User: I'd like to understand the patch of the target that this binder covers, and what makes a design better there. The target is a beta-hydroxyacyl-ACP dehydratase from Desulfosarcina, possibly just one domain of it, and the binder is a nanobody.

Target sequence: MTPAGPDFANLTIETLLPHRGRMLLVDEILEVDDRQATALSVVREDWPLFKDGFCNPLILIELVAQTSGIHNGLTRLKERGAGEDNGGWLVGVKQAVFHTAAIALGKRITTTAKNAFVFDDLREIAGSATIDGAIAAEVTLQVMEAK

Starting nanobody: QVQLQESGGGLVQAGGSLRLSCAASGSTFSFGNMGWYRQAPGKEREFVAGIFRGGSAFYADSVKGRFTISRDNAKNTVYLQMNSLKPEDTAVYYCAVRLRSPGYVPLFSPSNMDYWGQGTQVTVSS

The predicted pose of the binder on its target:
């Protein structure tokens, strides 16, 4: 008997990410496959690093990290099935380049994360964030998948 | 207001192929996720295949490897290439579109699609 595959029609962000409540920054999945994801997020007053109408661009690192969790979460779901909630964790930020100094309340941020390198449990993530059609950040992260 | 028009259904022998098309039209909005669904006699409408705006595709287990979904965003059209057809694939096939994909809502669940086409019959004879 071959195990049934995941029910892809019924996936949500909470199926793929462990973050909940205010710590879940990603609002919509725009694209996802085994190697990459694209997400949409809207700046809220309850975000970390938010003060006086603006969020610090360092939040874009966390957004790229959560975005990478979407496609890596999909891969875990396919390999291990439902019910196993193993995440990953950020091991390092290899590079981060920011093109904005502050992000206003209500701005729509599009983040893309792609596996640039995979070796065992190590993932190198090439990511970017776009605001108003312009690149706001380019980020390279190193993530270790939990076992 | 979005209108969806399926085409390409018909009668085919087992092992054969069909290609379905679904043209989407509406006034001034971009189309989001699109999908194909089917309903066999006496059964509930079920997910067959879904595709994001950017082209990432997902399939029900029963059709994986045999069916391919694709889209042409310039024409607002989604396609379903159905190969190696089986009598069990006999159904009315519907396309549907979802305009927004809030993260708490299932991506391609039939109950959460915003607009539906009228359907096209696919009959696979043994």
């Amino acid at each position: 008997m071959t195990p049934a595959g995941p029910d892809f029609a019924n996936l949500t962000i909470e199926t793929l990410l462990p973050h909940r409540g205010r710590m879940l920054l990603v609002d919509e999945i725009l694209e996802v496959d085994d190697r990459q994801a694209t997400a949409l997020s809207v700046v809220r007053e309850d975000w970390p690093l938010f003060k006086d109408g603006f969020c610090n661009p360092l939040i874009l690192i966390e957004l790229v990290a959560q975005t990478s969790g979407i496609h890596n979460g999909l891969t875990r779901l396919k390999e291990r099935g439902a019910g196993e909630d193993n995440g990953g964790w950020l091991v390092g930020v290899k590079q981060a380049v920011f093109h904005t100094a502050a992000i206003a309340l209500g701005k729509r941020i599009t983040t893309t994360a792609k596996n640039a390198f995979v070796f065992d449990d190590l993932r190198e993530i090439a990511g970017s964030a776009t605001i108003d059609g312009a690149i706001a950040a380019e980020v390279t992260l190193q993530v270790m998948e939990a076992k | 207001q979005v209108q969806l028009q399926e085409s390409g259904g018909g009668l085919v022998q087992a092992g054969g192929s069909l290609r379905l098309s679904c043209a989407a039209s509406g006034s001034t909005f971009s189309f989001g996720n699109m999908g194909w669904y089917r309903q066999a006699p006496g059964k509930e409408r079920e997910f067959v295949a879904g595709i994001f705006r950017g082209g990432s595709a997902f399939y029900a287990d029963s059709v994986k490897g045999r069916f391919t979904i694709s889209r042409d965003n310039a024409k607002n059209t989604v396609y379903l290439q159905m190969n190696s057809l089986k009598p069990e694939d006999t159904a009315v096939y519907y396309c549907a579109v979802r305009l927004r994909s809030p993260g708490y809502v299932p991506l391609f669940s039939p109950s959460n699609m915003d607009y539906w086409g009228q359907g096209t019959q696919v009959t696979v004879s043994s």

What does the surface look like?

Reply: It is mostly greasy, with charges around it. Target residues F8, A9, L11, I13, I29, L30, V32 and L74 offer nonpolar surface, while D27, E28, E31 and D33 bring negative charge and R44 and K78 positive charge. In the starting model, the binder's CDR2 lies along I29 to V32, with F58 on F8, V32 and L74. Its CDR3 pairs backbone to backbone with A9, L11, I13 and D27. Numbers run sequentially along each chain, so they are not standard antibody numbering. Every structure and every effect we discuss is computed, with no experimental confirmation.

User: The first mutant carries two edits in CDR3, G103R and Y104K. Are they a favourable change for binding the target?

Reply: Yes, very favourable by prediction, and both edits carry forward into the current lead. G103 offers only backbone pairing with I13 and D27. R103 keeps the D27 pairing, adds a salt bridge to D27, hydrogen-bonds to the backbone of L24 and packs on I13, L24 and V26, though it sits near the like-charged R44. Y104 only grazes T12, and K104 grazes T12 and E14. A positive charge facing D27 probably helps, but the two edits aren't separated here.

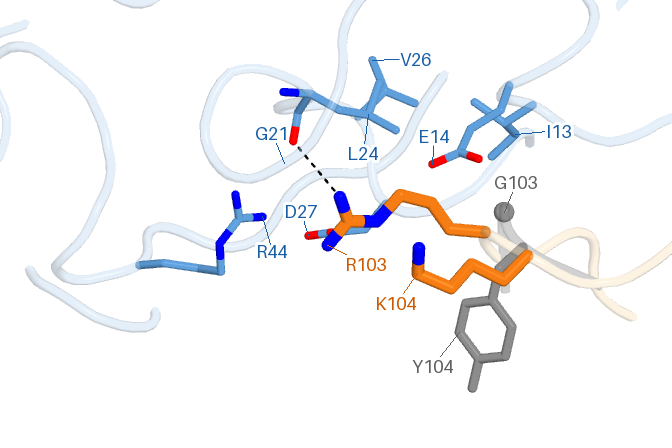
G103R and Y104K near target residues I13, E14, L24, D27 and R44, with the old side chains gray, the new ones orange and the target's residues blue. Each close-up shows one of several predicted models, with close polar atoms joined by dashes; the text follows the consensus of the predictions, so the two can differ.

User: Next is P102I, also in CDR3. Is that mutant an improvement over the current lead?

Reply: No, it's a large step backward in the prediction, so P102 stays. The proline lightly touches I13, D27 and E28, whereas I102 touches only D27. Away from the edit, the backbone of A57 loses its hydrogen bond to K78. These are small changes, and they don't really explain so large a drop.

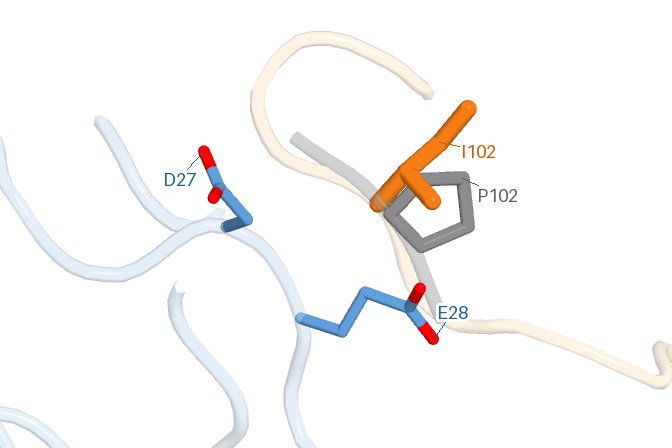
P102I beside target residues D27 and E28.

User: How would P102W, a much bulkier side chain at the same place, change the binder's engagement with the target?

Reply: It weakens the modelled engagement greatly, and the current lead is unchanged. W102 also keeps only a light touch on D27. Meanwhile G55 and S56 in CDR2 lose their backbone pairing with V32, and R100 ends up near the target's like-charged R108. Neither larger side chain finds new contacts here, so size alone seems to buy nothing.

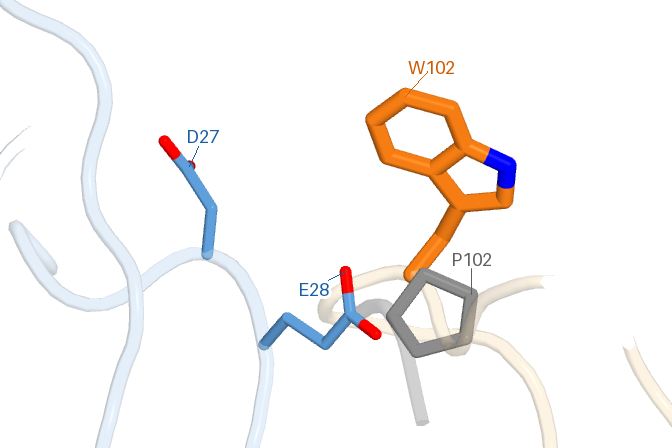
P102W beside target residues D27 and E28.

User: Good or bad for binding: P106D, further along CDR3?

Reply: Bad, by a wide margin, according to the prediction; P106 is kept. The proline rests against N10 and T12. With D106 the model no longer settles on a placement at this site, so there are no new contacts to compare. One possible reason is that the edit swaps a nonpolar ring for a charge.

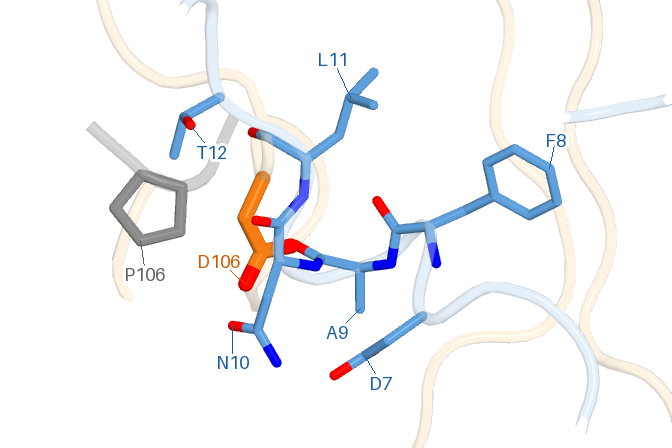
P106D, with the variant laid onto the earlier design's pose, near target residues A9, N10, L11 and T12.

User: What's the likely effect of pairing F52L in CDR2 with R103F in CDR3?

Reply: Likely a large loss in binding, as modelled, so neither edit is kept. F52 packs on L11, I29, V32 and L74, and R103 holds the salt bridge to D27. The mutant has no reliable placement, so what replaces those contacts is unknown. Phenylalanine can't pair with D27's charge, which may matter, but the F52L edit could share the blame.

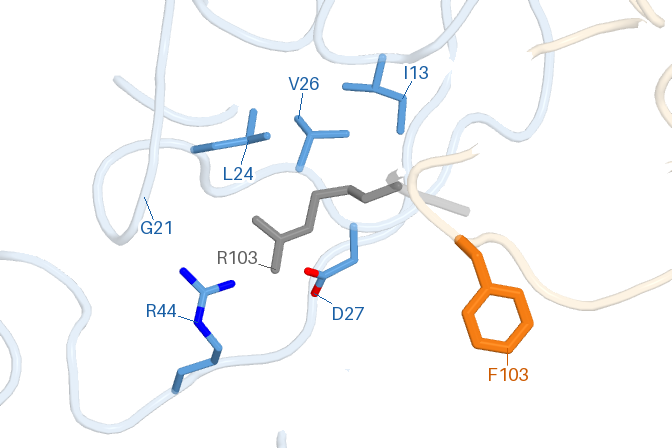
R103F, with the variant laid onto the earlier design's pose, near target residues I13, L24, V26, D27 and R44.

User: Does L107F, in the middle of CDR3, make this a weaker binder of the target?

Reply: Not weaker; stronger, in fact, by a clear predicted margin, and F107 joins the current lead. L107 contributes backbone pairing with L11. F107 keeps that, pairs with A9 as well, and packs on L11, T12, I13, L16 and I29. R103 also gains backbone pairing and packing with E14. The larger aromatic ring probably covers more of this greasy patch, and as a lone edit it can take the credit.

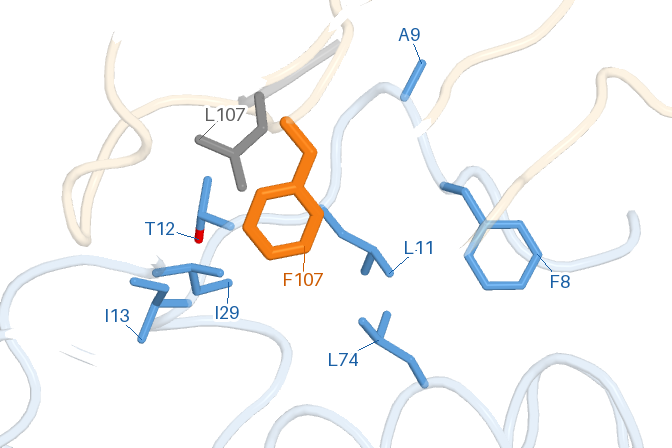
L107F among target residues F8, A9, L11, I13 and I29.

User: Now two CDR2 glycines change together, G54R and G55K. Is that favourable for binding?

Reply: No, it's strongly unfavourable in the prediction, and both glycines stay. G54 only skims E31, V32 and D33, while G55 pairs through its backbone with V32. R54 does gain backbone pairing with L30 and packing on L30 and E31, but K55 holds nothing steadily. R53 also loses its salt bridge to E31. The new positive charges don't appear to repay the disturbed loop, though which edit does the harm is unclear.

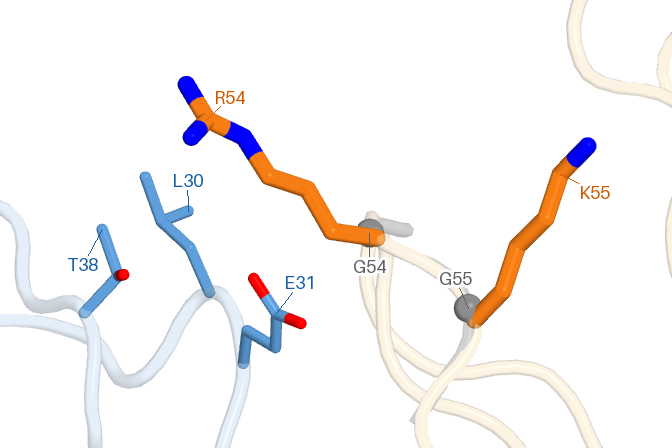
G54R and G55K, with the old binder laid onto the new pose, near target residues L30 and E31.

User: Is the mutant with S56G in CDR2 and S101I in CDR3 an improvement over the current lead?

Reply: No, it's predicted to be about on par, so the lead is unchanged. S56 pairs with V32 through its backbone, packs on V32 and D33, and hydrogen-bonds to K78. G56 keeps only the backbone pairing. I101 retains the serine's backbone pairing and packing with I29. Either the S56 side chain adds little or the two edits offset each other.

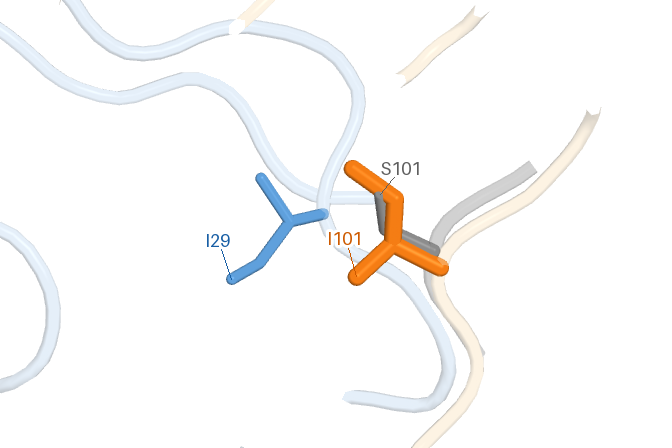
S101I beside target residue I29.

User: How would R103F together with S109A, both in CDR3, change engagement?

Reply: It weakens it severely in the model, and both original residues remain. R103 bridges to D27 and hydrogen-bonds to the backbones of L24 and V26. S109 pairs with A9 through its backbone and hydrogen-bonds to N10. The mutant can't be placed with confidence. Phenylalanine lacks the charge for D27 and alanine lacks the hydroxyl for N10, so either loss may contribute.

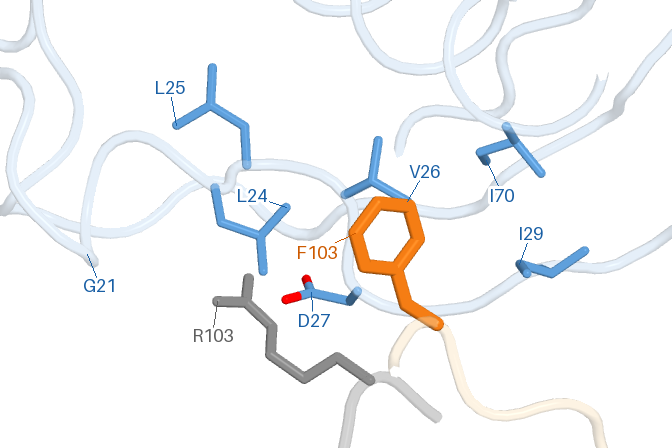
R103F near target residues L24, V26, D27 and I29.

User: Good or bad for binding: R103G with K104R, which moves the arginine one position along?

Reply: Bad, and the predicted loss is large; the lead keeps R103 and K104. G103 holds on to backbone pairing with I13 and D27 but has no side chain for the salt bridge. R104 packs on L24 and hydrogen-bonds to its backbone, yet lies near R44, and K104's packing on E14 disappears. An arginine at 104 doesn't seem to replace the one facing D27.

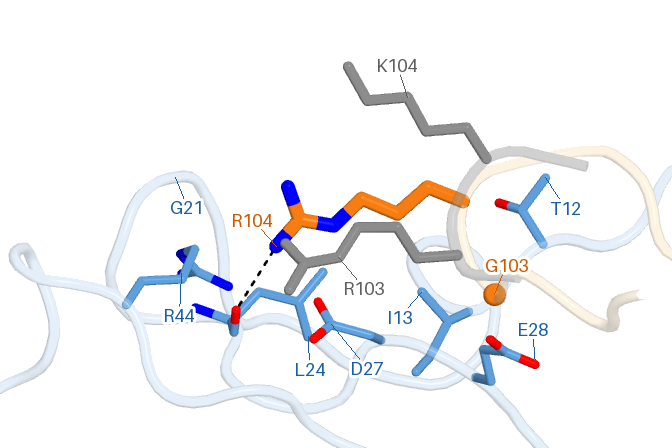
R103G and K104R near target residues I13, L24, D27 and R44.

User: What's the likely effect of S101D and F107H, again both in CDR3?

Reply: Likely a large loss in binding, going by the prediction, so both edits are dropped. S101 pairs with and packs on I29, and F107 spreads over L11, T12, I13, L16 and I29. The model gives the mutant no dependable position. Histidine is smaller and more polar than phenylalanine, a poorer match for that greasy patch, but the new aspartate may be at fault too.

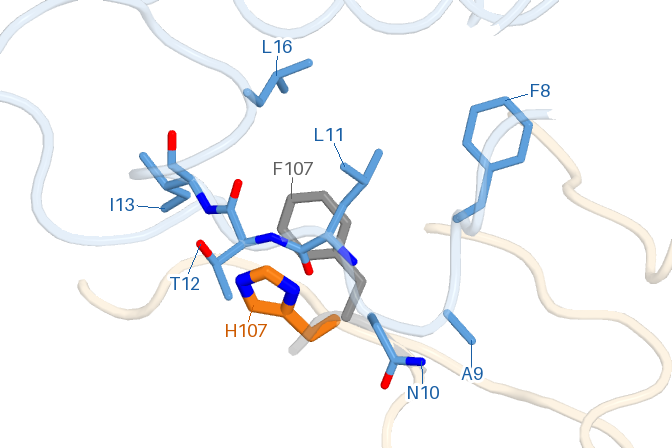
F107H, with the variant laid onto the earlier design's pose, near target residues A9, L11, I13 and L16.

User: Does S30T in CDR1 make the binder weaker?

Reply: Not weaker, just equivalent in the prediction, and the current lead stands. Neither S30 nor T30 makes steady contact with the target. Adding one methyl group away from the interface would be expected to change little.

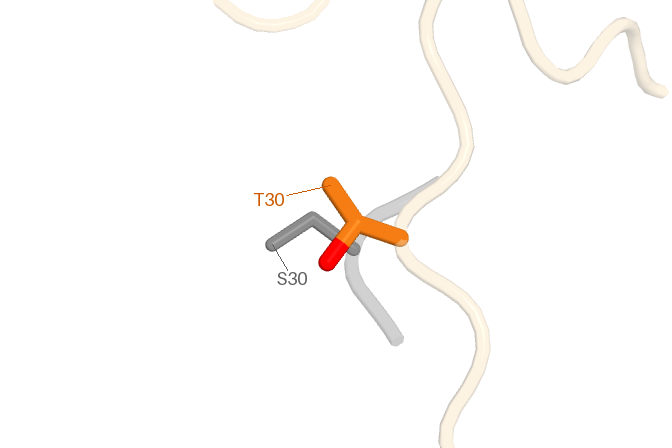
S30T, with no target residue close enough to be drawn.

User: Is F58W, a larger aromatic in CDR2, a favourable change?

Reply: No, it's highly unfavourable as modelled, so F58 is retained. F58 packs on F8, L74 and K78. W58 still reaches F8 and L74 but loses K78, and S56 loses its hydrogen bond to K78. The extra bulk may not fit well here, though the contacts account for only part of the drop.

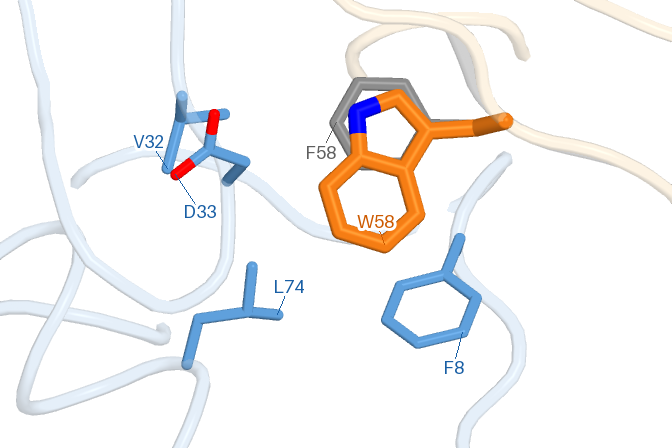
F58W, with the old binder laid onto the new pose, near target residues F8, V32 and L74.

User: Is the mutant with R100P and P106V in CDR3 an improvement?

Reply: No, it's a big step backward by prediction, and neither edit carries forward. R100 packs on E28 and forms a salt bridge with it, while P106 rests on N10 and T12. The model offers no trustworthy placement for the mutant. Proline can't carry the charge that meets E28, but the valine edit could be just as responsible.

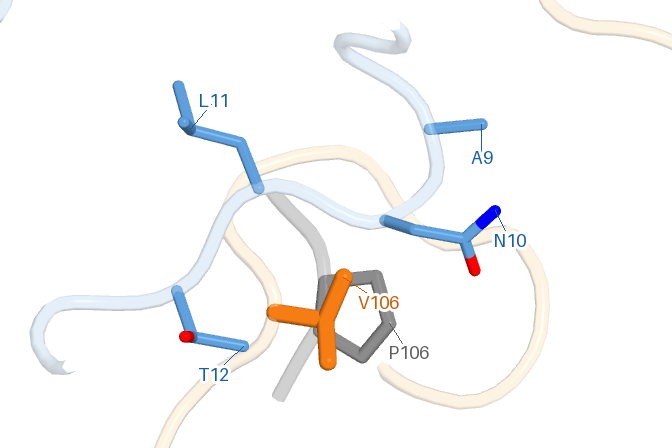
P106V near target residues A9, N10, L11 and T12.

User: How would S56N in CDR2 plus R103K in CDR3 change engagement?

Reply: It leaves predicted engagement essentially unchanged, so the lead keeps S56 and R103. N56 preserves the serine's contacts and adds a hydrogen bond to the backbone of D33. K103 keeps the salt bridge to D27 and the bond to L24's backbone, but loses the one to V26's backbone and the packing on E14. Preserving the positive charge at 103 is probably why so little changes.

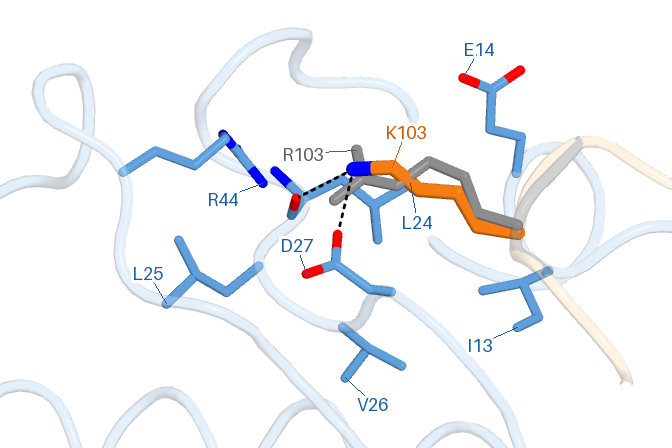
R103K near target residues I13, E14, L24, V26 and D27.

User: Good or bad for binding: V105R, beside those positive side chains in CDR3?

Reply: Bad, with a clear but not extreme predicted loss; V105 stays. Both side chains only brush L11 and T12. The visible changes are at R103, which loses its packing on E14 and its hydrogen bond to the backbone of V26. Another positive charge nearby may disturb R103, but the contacts don't settle it.

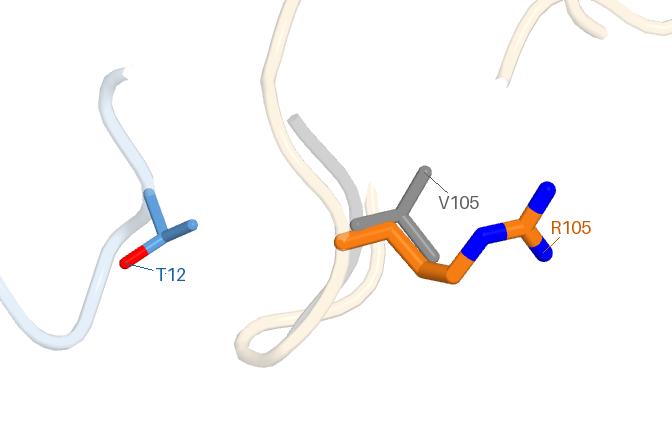
V105R beside target residue T12.

User: What's the likely effect of G54S in CDR2 combined with R103G in CDR3?

Reply: Likely a large loss in binding, according to the model, so the current lead is unchanged. S54 gains a hydrogen bond to the backbone of V32, but G55 loses its backbone pairing there and F52 no longer packs on I29 or L74. G103 again keeps its pairing with I13 and D27 without the salt bridge. Losing the arginine's charge fits the drop, though G54S may contribute.

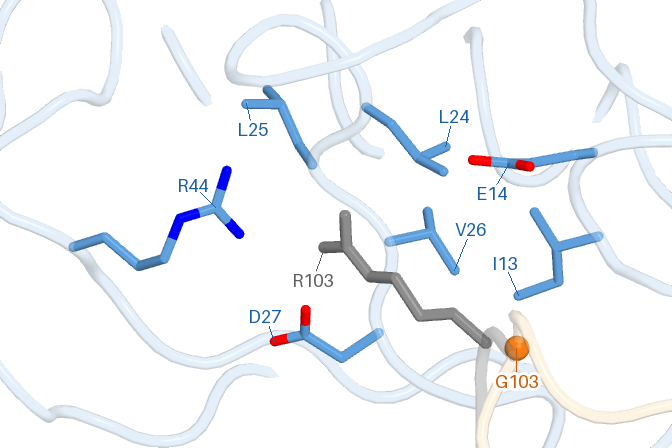
R103G near target residues I13, E14, L24, V26 and D27.

User: Does putting S30T and G32I together in CDR1 make this a weaker binder?

Reply: Not weaker; stronger, by a clear predicted margin, and both edits enter the lead. T30 still makes no steady contact, but I32 packs on L30, where G32 touches nothing. This comes despite lost packing by F52 on L74, S101 on I29 and R103 on I13. Since S30T alone changes almost nothing, the gain probably comes mainly from the isoleucine's nonpolar side chain meeting L30.

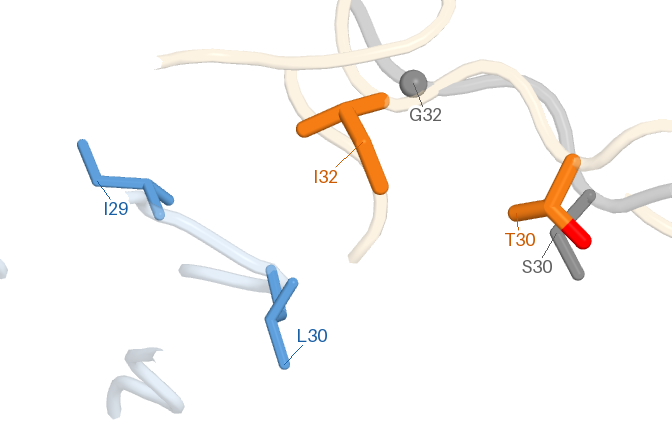
G32I and S30T near target residues I29 and L30.

User: Which design is the overall best, then?

Reply: This last mutant is. It carries S30T, G32I, G103R, Y104K and L107F, and is predicted to be far better than the starting nanobody.

Final nanobody: QVQLQESGGGLVQAGGSLRLSCAASGSTFTFINMGWYRQAPGKEREFVAGIFRGGSAFYADSVKGRFTISRDNAKNTVYLQMNSLKPEDTAVYYCAVRLRSPRKVPFFSPSNMDYWGQGTQVTVSS

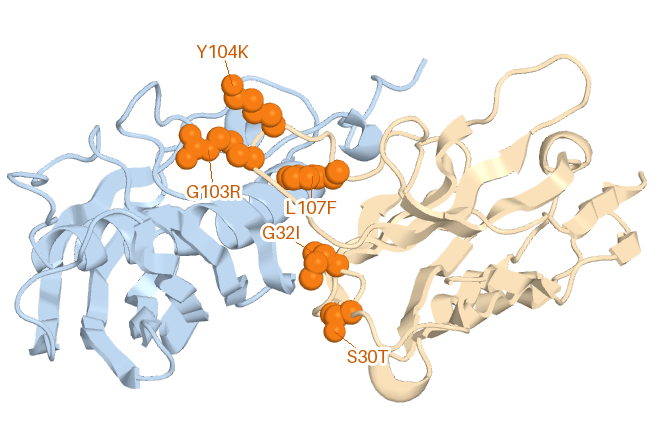
The whole final complex, with the target pale blue, the binder pale orange and the side chains that differ from the start as orange spheres.

User: So what does this target want from a binder?

Reply: The predictions favor a long CDR3 that pairs its backbone with A9, L11, I13 and D27, and carries the right side chains at a few positions. Position 103 wants a positive charge for D27: arginine serves, and lysine holds level alongside S56N. Glycine or phenylalanine there goes with large losses, though always beside a second edit. Position 107 wants a large aromatic, and phenylalanine clearly beats leucine over L11, I13 and I29.

Prolines are best left at 102 and 106. Isoleucine and tryptophan both fail at 102, and aspartate fails at 106; valine fails there too, but only together with R100P. R100 may help by meeting E28, though that is never tested alone.

In CDR2, F58 suits F8 and L74 better than tryptophan does. G54 and G55 look best left small, so the loop can pair with V32, although their edits never come singly. R53 makes a salt bridge with E31 that seems worth keeping. Position 56 is more forgiving: glycine and asparagine both appear in mutants that hold level. In CDR1, a nonpolar side chain at 32 can reach L30, while position 30 matters little.

What to avoid is extra positive charge at 105, polar or charged replacements where CDR3 meets the greasy patch, and added bulk where the fit is already close. All of this is what the predictions favor; whether any of these designs really binds remains unknown.